The target is PTS sugar transporter subunit IIA from Mammaliicoccus.

Target sequence: MKNDATNVFQKNMILLDSEVKSQDEAISKLIQQAENMDLLSDVDLFRESVNEREKIASTAVGYNIALPHGKSNSVKSPFIGFLQSKKSFKWNEDGDEFVTLIFMIAVPEDDSNNLHLKFISRLSKKLLDEEFREFLTETKSKSEAYKFLNDVINN

Starting minibinder sequence: GKGEILSLAKKVAGVAEEVVKKAPQYKGFQDMLAEVANEIANNDKYRKYLLKLFRFVLASLSYDLRQAKFEKKAIKQFESLFKQLVEADKRS

Here is the predicted structure of the unmutated complex.
Amino acid sequence: MKNDATNVFQKNMILLDSEVKSQDEAISKLIQQAENMDLLSDVDLFRESVNEREKIASTAVGYNIALPHGKSNSVKSPFIGFLQSKKSFKWNEDGDEFVTLIFMIAVPEDDSNNLHLKFISRLSKKLLDEEFREFLTETKSKSEAYKFLNDVINN
Amino acid sequence: GKGEILSLAKKVAGVAEEVVKKAPQYKGFQDMLAEVANEIANNDKYRKYLLKLFRFVLASLSYDLRQAKFEKKAIKQFESLFKQLVEADKRS
């Protein structure tokens, strides 16, 4: 199980210094990259699953962090995408939560191993570390970000 | 306040335990809800973040149960507890 998590973060799913101004723009950019990497069999179906989850309750969790996610048979294998926004923006039009660090979590509908929960648990604990949050907010190196995020998931 | 939030978290844990008895694949949600509740009890500095995280996990479990067309009773219990958690947070 631990050894199978090495493919969850892929370097090309790390989008730094991104020009996004809204939740829809951030999710769309991450979905487009996932499509380019052949991680999704149906972009529209996955987008709908993310939007349906968001309708239940905002995925903004504070500290400029959002954790949008979807569970869909259009996801070929579990993955996490990271988007670092160039400027903070409001996650929900009717809310007051601003974000710069967006982790999009995608799991297949039949994920019986709960791999996404392991990733959320490990990531959420690390995100309490102010230095870790500051690093992810300021880094300009995909290789460094990939190493740090991969270390969180595998350790 | 904090006491009310922790009481609601215990009720959530009870409902999650009943769900897991029927559907063990949701054990991970149960474990994460318990872990975050413990952190809320022991960590005042990050309470707002931890409460948002607790509600995030609860909403994610509710989402999964709806997709699986799980028993309406359990889903309604989680929705009611979610609303109570939101109101308790506003009061604290």
């Amino acid at each position: 199980m631990k050894n199978d998590a090495t493919n969850v973060f892929q370097k090309n799913m790390i989008l730094l210094d991104s020009e996004v101004k809204s939740q829809d723009e951030a999710i769309s950019k991450l979905i487009q990259q996932a499509e380019n990497m052949d991680l999704l069999s149906d972009v529209d179906l996955f987008r709908e699953s993310v939007n349906e989850r968001e309708k239940i309750a905002s995925t903004a969790v504070g500290y400029n962090i959002a954790l949008p996610h979807g569970k869909s048979n259009s996801v070929k294998s579990p993955f996490i995408g990271f988007l670092q926004s160039k400027k903070s923006f409001k996650w929900n039009e009717d809310g007051d939560e601003f974000v710069t660090l967006i982790f999009m979590i995608a799991v297949p509908e039949d994920d019986s191993n709960n791999l996404h929960l392991k990733f959320i648990s490990r990531l959420s604990k690390k995100l309490l570390d102010e230095e870790f949050r500051e690093f992810l907010t300021e880094t300009k190196s995909k290789s460094e970000a990939y190493k740090f995020l991969n270390d969180v998931i595998n350790n | 306040g904090k006491g009310e939030i922790l009481s609601l978290a215990k009720k959530v844990a009870g409902v999650a335990e009943e769900v897991v008895k029927k559907a063990p694949q949701y054990k991970g949600f149960q474990d994460m809800l318990a872990e975050v509740a413990n952190e809320i009890a022991n960590n005042d500095k990050y309470r707002k973040y931890l409460l948002k995280l607790f509600r995030f996990v609860l909403a994610s479990l509710s989402y999964d149960l709806r997709q699986a067309k799980f028993e309406k009773k359990a889903i309604k219990q989680f929705e009611s507890l979610f609303k109570q958690l939101v109101e308790a947070d506003k009061r604290s």

Every structure and every effect on binding described here comes from computation, not experiment.

## Step 1: Positions 27 and 59

Following K to M at position 27 and A to V at position 59, the binder is predicted to bind less tightly than the start, which remains the incumbent. Neither residue at 27 holds a contact with the target. On helix 3, valine presses against target R53, I56 and A57, which alanine only grazes, but binder Y63 loses target E52 and binder F82 loses target A57. The valine may be displacing its neighbours, though the two mutations cannot be separated.

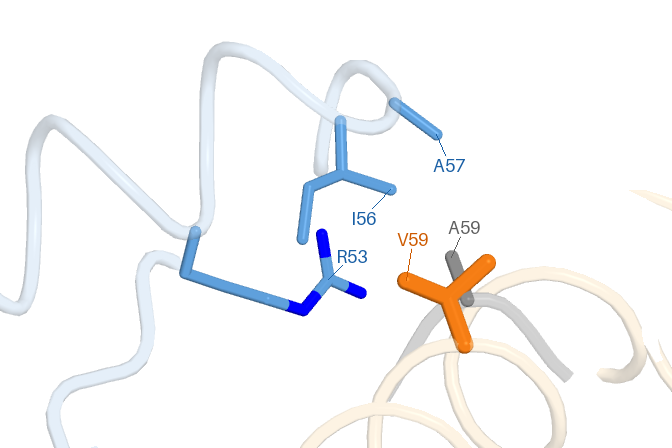
A to V at position 59 beside target R53, I56 and A57, with the old side chain gray, the new one orange and target residues blue. Dashes in these pictures mark polar contacts in a single prediction; only those that persist from model to model count as bonds in the text.

## Step 2: Position 56

Consider F to I at position 56: predicted affinity rises, and this becomes the incumbent. This helix 3 residue keeps its backbone hydrogen bond to target R53 and its packing against T59 and V61, while giving up L67 and I120. Elsewhere, binder F29 reaches target N114, binder A59 meets target I56, and binder D64 hydrogen bonds to target H116. The smaller hydrophobe probably lets the helices seat better.

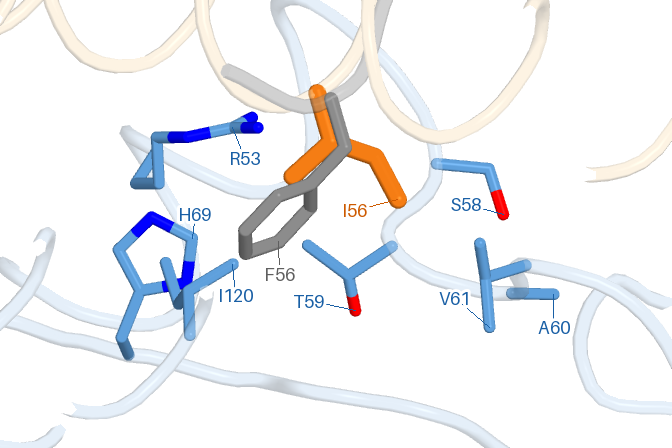
F to I at position 56 among target R53, T59, V61 and I120.

## Step 3: Positions 35 and 53

If E to Q at position 35 and L to S at position 53 are introduced, the computed verdict is severe impairment. Glutamine cannot keep the salt bridge from helix 2 to target K125, and serine, on helix 3, scarcely reaches target S124, where leucine rests. Either loss could account for the drop, and new packing elsewhere against target A57 and I120 does not compensate.

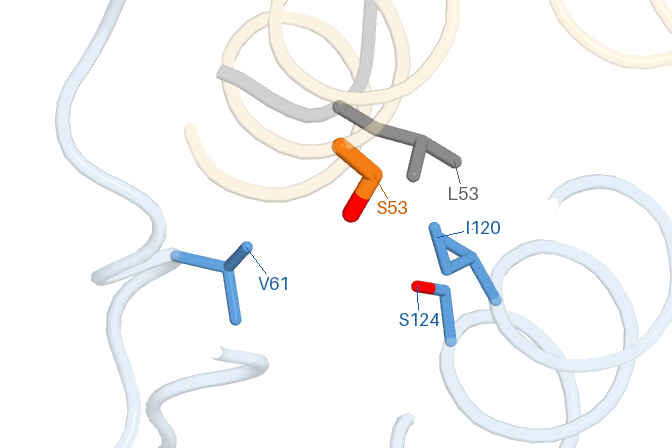
L to S at position 53 near target V61, I120 and S124.

## Step 4: Position 29

Modelling suggests that, with F to I at position 29, the binder loses affinity. From helix 2, the phenyl ring covers target N114, H116 and L117, whereas isoleucine holds only L117. Binder Y26 picks up target N114, but binder A59 and Y63 both lose packing. This patch seems to suit a broad, flat ring.

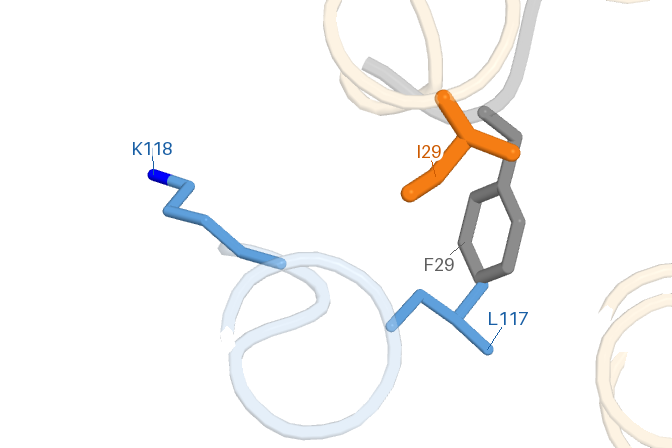
F to I at position 29 beside target L117 and K118, with the old binder laid onto the new pose.

## Step 5: Positions 49 and 82

The variant carries Y to V at position 49 and F to W at position 82; predicted affinity falls far below the incumbent's. Binder Y49, on helix 3, lies against target V61, Y63, S124 and L128 and hydrogen bonds to the S124 backbone. Valine retains only target Y63. On helix 4, either ring at 82 contacts target A57, so position 49 is the likelier cause, though it is not isolated here.

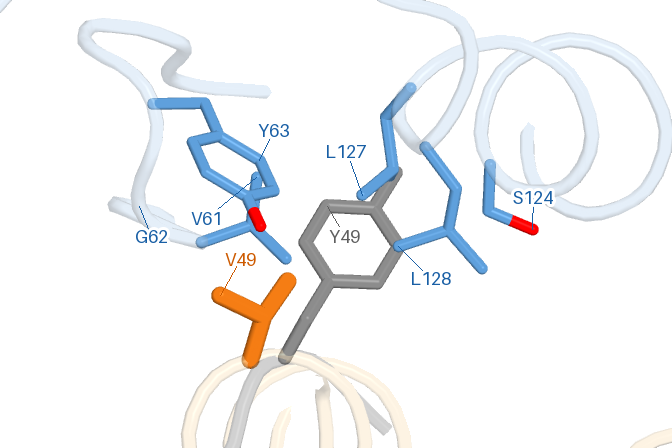
Y to V at position 49 among target V61, Y63, S124 and L128.

## Step 6: Position 52

Following K to H at position 52, the binder is expected to bind about as tightly as the incumbent, so lysine stays. Both side chains lean from helix 3 onto target V61, and the salt bridge to target E97 becomes a hydrogen bond. A polar partner for that carboxylate appears to be enough.

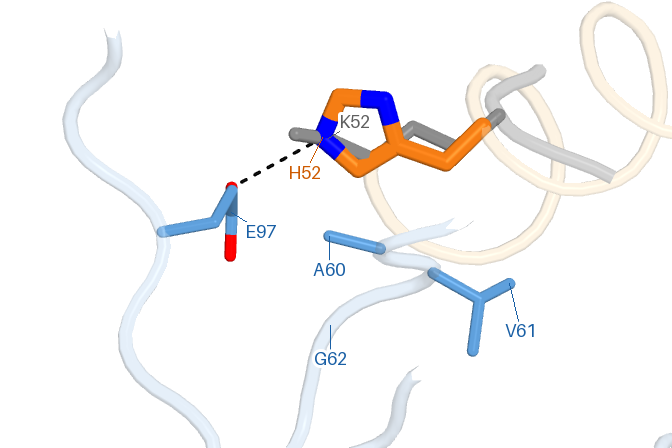
K to H at position 52 beside target V61 and E97.

## Step 7: Positions 46 and 59

Consider Y to I at position 46 with A to E at position 59: modelled affinity is sharply lowered. Loop residue 46 keeps target L128 but loses target Y63. Glutamate at 59 only brushes target I56 and A57, and binder Y63 comes away from target E52 and I56. The backbone hydrogen bond from binder I56 to target R53 also goes. Both the missing ring and a charge beside a nonpolar patch could contribute.

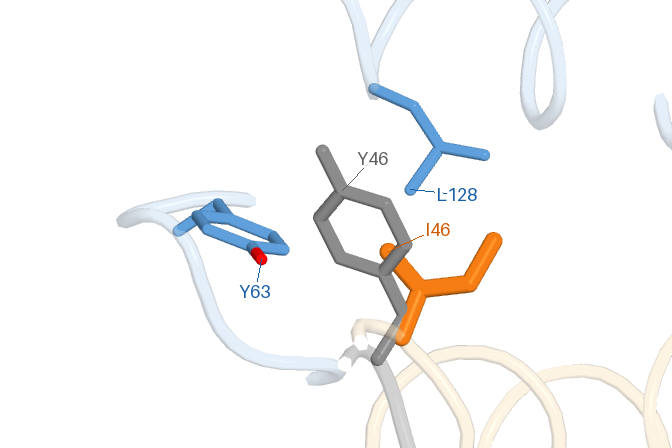
Y to I at position 46 beside target Y63 and L128.

## Step 8: Position 55

If R to I at position 55 is introduced, the prediction is improvement, and the mutation is carried forward. Either side chain on helix 3 only skims target A57, so direct contacts do not explain the gain. Binder F82 now also rests on target I56, which suggests an indirect effect on packing.

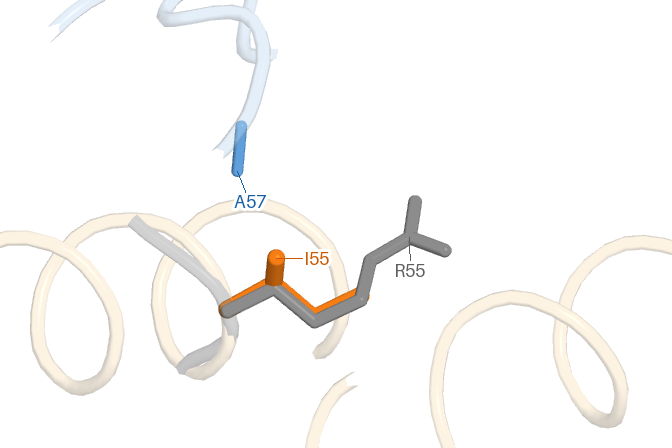
R to I at position 55 near target A57.

## Step 9: Position 59

Modelling suggests that, with A to Y at position 59, the binder roughly retains its affinity; the incumbent keeps alanine. Tyrosine contacts target R53 as well as I56, and binder Y63 gains target K71 and E109. Against that, binder Q25 and F29 let go of target N114, and binder I56 loses its hydrogen bond to target R53. A large residue can fit here, but gains and losses appear to cancel.

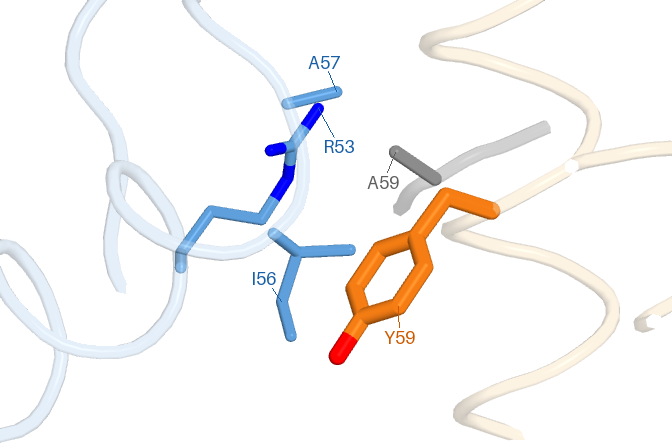
A to Y at position 59 beside target R53, I56 and A57.

## Step 10: Positions 29 and 62

The variant carries F to Y at position 29 and S to I at position 62; predicted affinity increases, and both join the incumbent. Tyrosine stays on target L117 and trades packing against N114 for a hydrogen bond to H116. Meanwhile binder D64 loses its own bond to that histidine, and binder V57 leaves target L117. Position 62, on helix 3, has no lasting target contact before or after. The new hydroxyl is the visible explanation, but isoleucine could also help by stabilizing the binder.

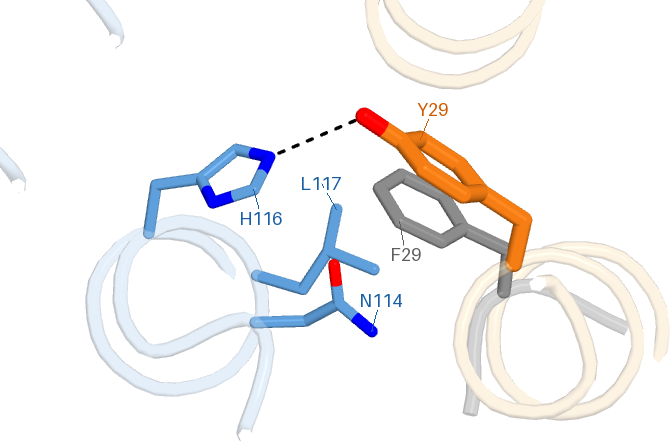
F to Y at position 29 beside target N114, H116 and L117.

## Step 11: Position 53

Following L to D at position 53, the binder is predicted to bind far less tightly. Aspartate replaces packing against target S124 with a hydrogen bond, and binder E39 gains a salt bridge to target K125. These probably cannot repay the cost of stripping water from a carboxylate where leucine used to sit.

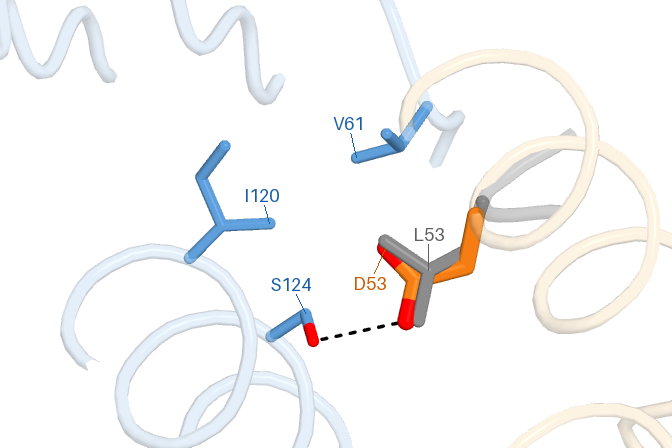
L to D at position 53 near target V61, I120 and S124.

## Step 12: Position 28

Consider G to P at position 28: computed affinity is essentially unchanged, and glycine stays. Glycine has only a glancing contact with target L117, while proline sits against target N114. Proline is often tolerated near the start of a helix, as it seems to be in helix 2, but its contact brings no clear benefit.

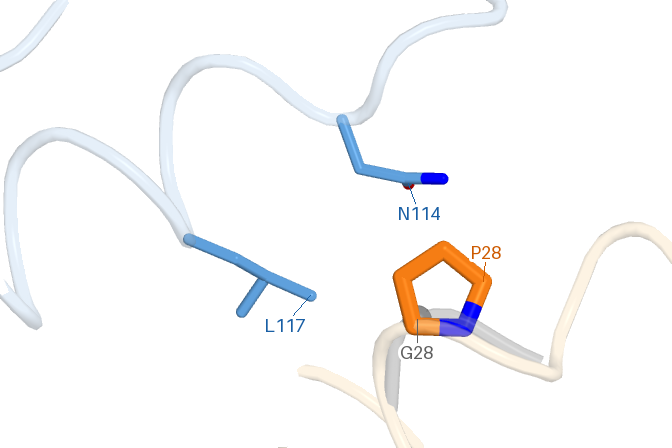
G to P at position 28 near target N114 and L117.

## Step 13: Position 52

If K to R at position 52 is introduced, the predicted verdict is no real change, and the incumbent stands. Arginine preserves the contact with target V61 and the salt bridge to E97, and also lies along that glutamate. The two cations seem to do the same job.

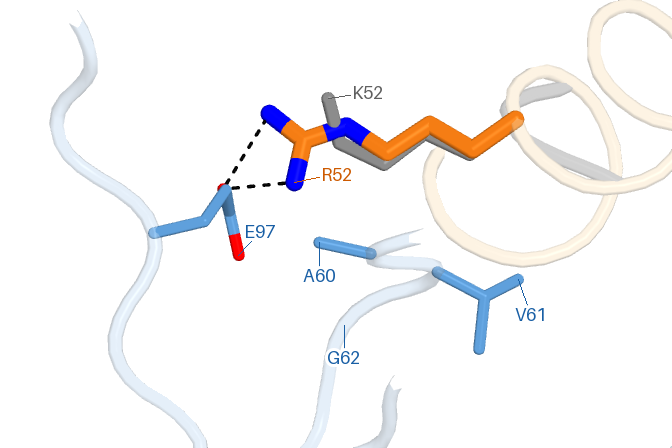
K to R at position 52 beside target V61 and E97.

## Step 14: Position 56

Modelling suggests that I to H at position 56 costs the binder affinity. Histidine keeps the backbone hydrogen bond to target R53 and the contact with T59, but exchanges V61 for L67. Phenylalanine also reaches target L67 and also ranks below isoleucine, so a compact aliphatic fit probably matters more than reach.

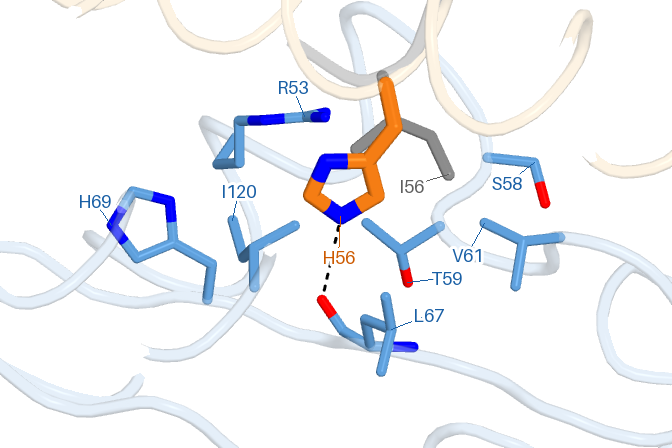
I to H at position 56 among target R53, T59, V61 and L67.

## Step 15: Position 49

The variant carries Y to L at position 49; predicted affinity drops steeply. Leucine holds target Y63 and L128 but loses V61 and S124, including the backbone hydrogen bond. With no second mutation to share the blame, this suggests that hydrophobicity alone is insufficient here.

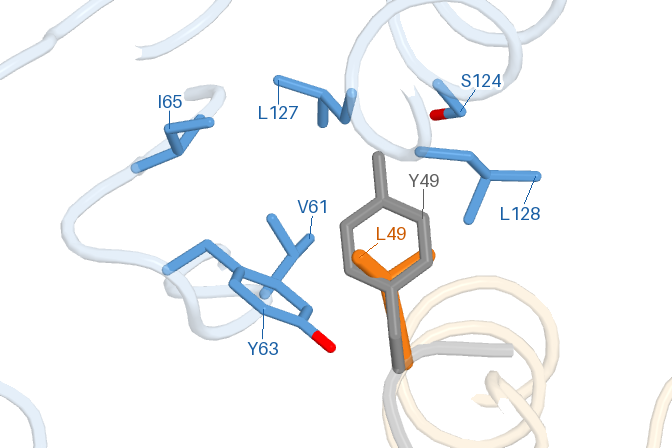
Y to L at position 49 among target V61, Y63, S124 and L128.

## Step 16: Position 49

Following Y to M at position 49, the binder is expected to bind less tightly than the incumbent, though the penalty is smaller than with leucine. Methionine spans target V61, Y63 and L128, and binder Y46 gains a hydrogen bond to the target L128 backbone. The longer, flexible chain plausibly mimics more of the ring, but it replaces neither the packing nor the hydrogen bond at target S124.

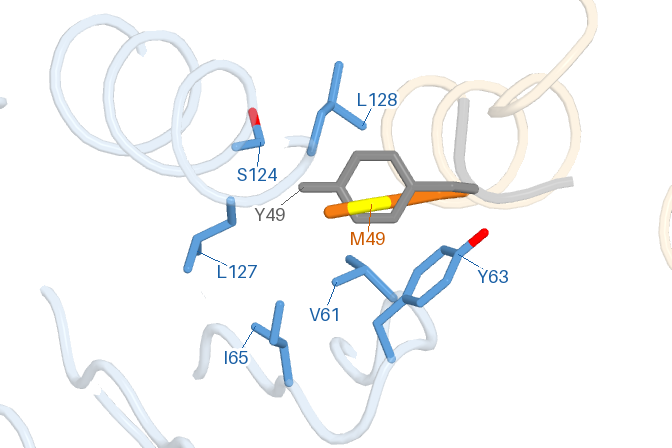
Y to M at position 49 among target V61, Y63, S124 and L128.

## Step 17: Positions 29 and 52

Consider Y to E at position 29 with K to R at position 52: predicted affinity is lowered. Glutamate still touches target L117 but lacks the hydrogen bond to H116, while arginine again pairs with target E97. Since arginine alone makes little difference in step 13, the loss points to position 29, where a charge replaces a ring beside a leucine.

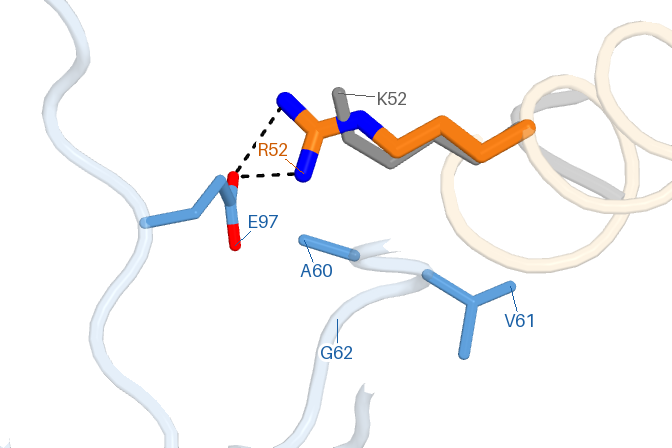
K to R at position 52 beside target A60, V61, G62 and E97.

## What the target wants

The best design is the incumbent from step 10, predicted to bind far better than the start. It carries F to Y at position 29, R to I at position 55, F to I at position 56 and S to I at position 62.

Final sequence: GKGEILSLAKKVAGVAEEVVKKAPQYKGYQDMLAEVANEIANNDKYRKYLLKLFIIVLASLIYDLRQAKFEKKAIKQFESLFKQLVEADKRS

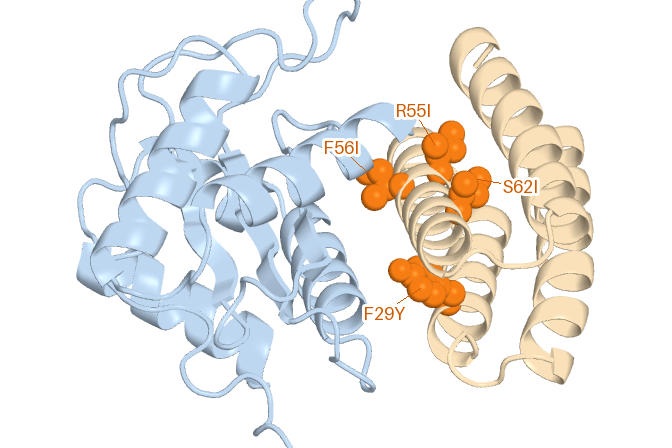
The final complex, with the target pale blue, the binder pale orange and side chains that differ from the start as orange spheres.

The predictions favor an interface built on binder helix 3. Position 49 wants tyrosine, whose ring lies among target V61, Y63 and L128 while it hydrogen bonds to the S124 backbone. Position 53 favors leucine against target S124, and position 56 a compact hydrophobe, isoleucine, against target T59 and V61. On helix 2, position 29 favors an aromatic ring over target L117, with tyrosine also bonding to H116. Binder E35, paired with target K125, and binder Y46, against target Y63 and L128, look worth keeping, although each is changed only alongside another mutation.

There is more freedom at binder position 52, where lysine, arginine and histidine all partner target E97, at 28, which accepts glycine or proline, and at 59, which accepts alanine or tyrosine. Isoleucine is preferred to arginine at 55 despite little direct contact. The predictions disfavor aliphatic replacements at 29 and 49, rings at 56, and acidic side chains at 53, 29 and possibly 59, where they would face largely nonpolar surface.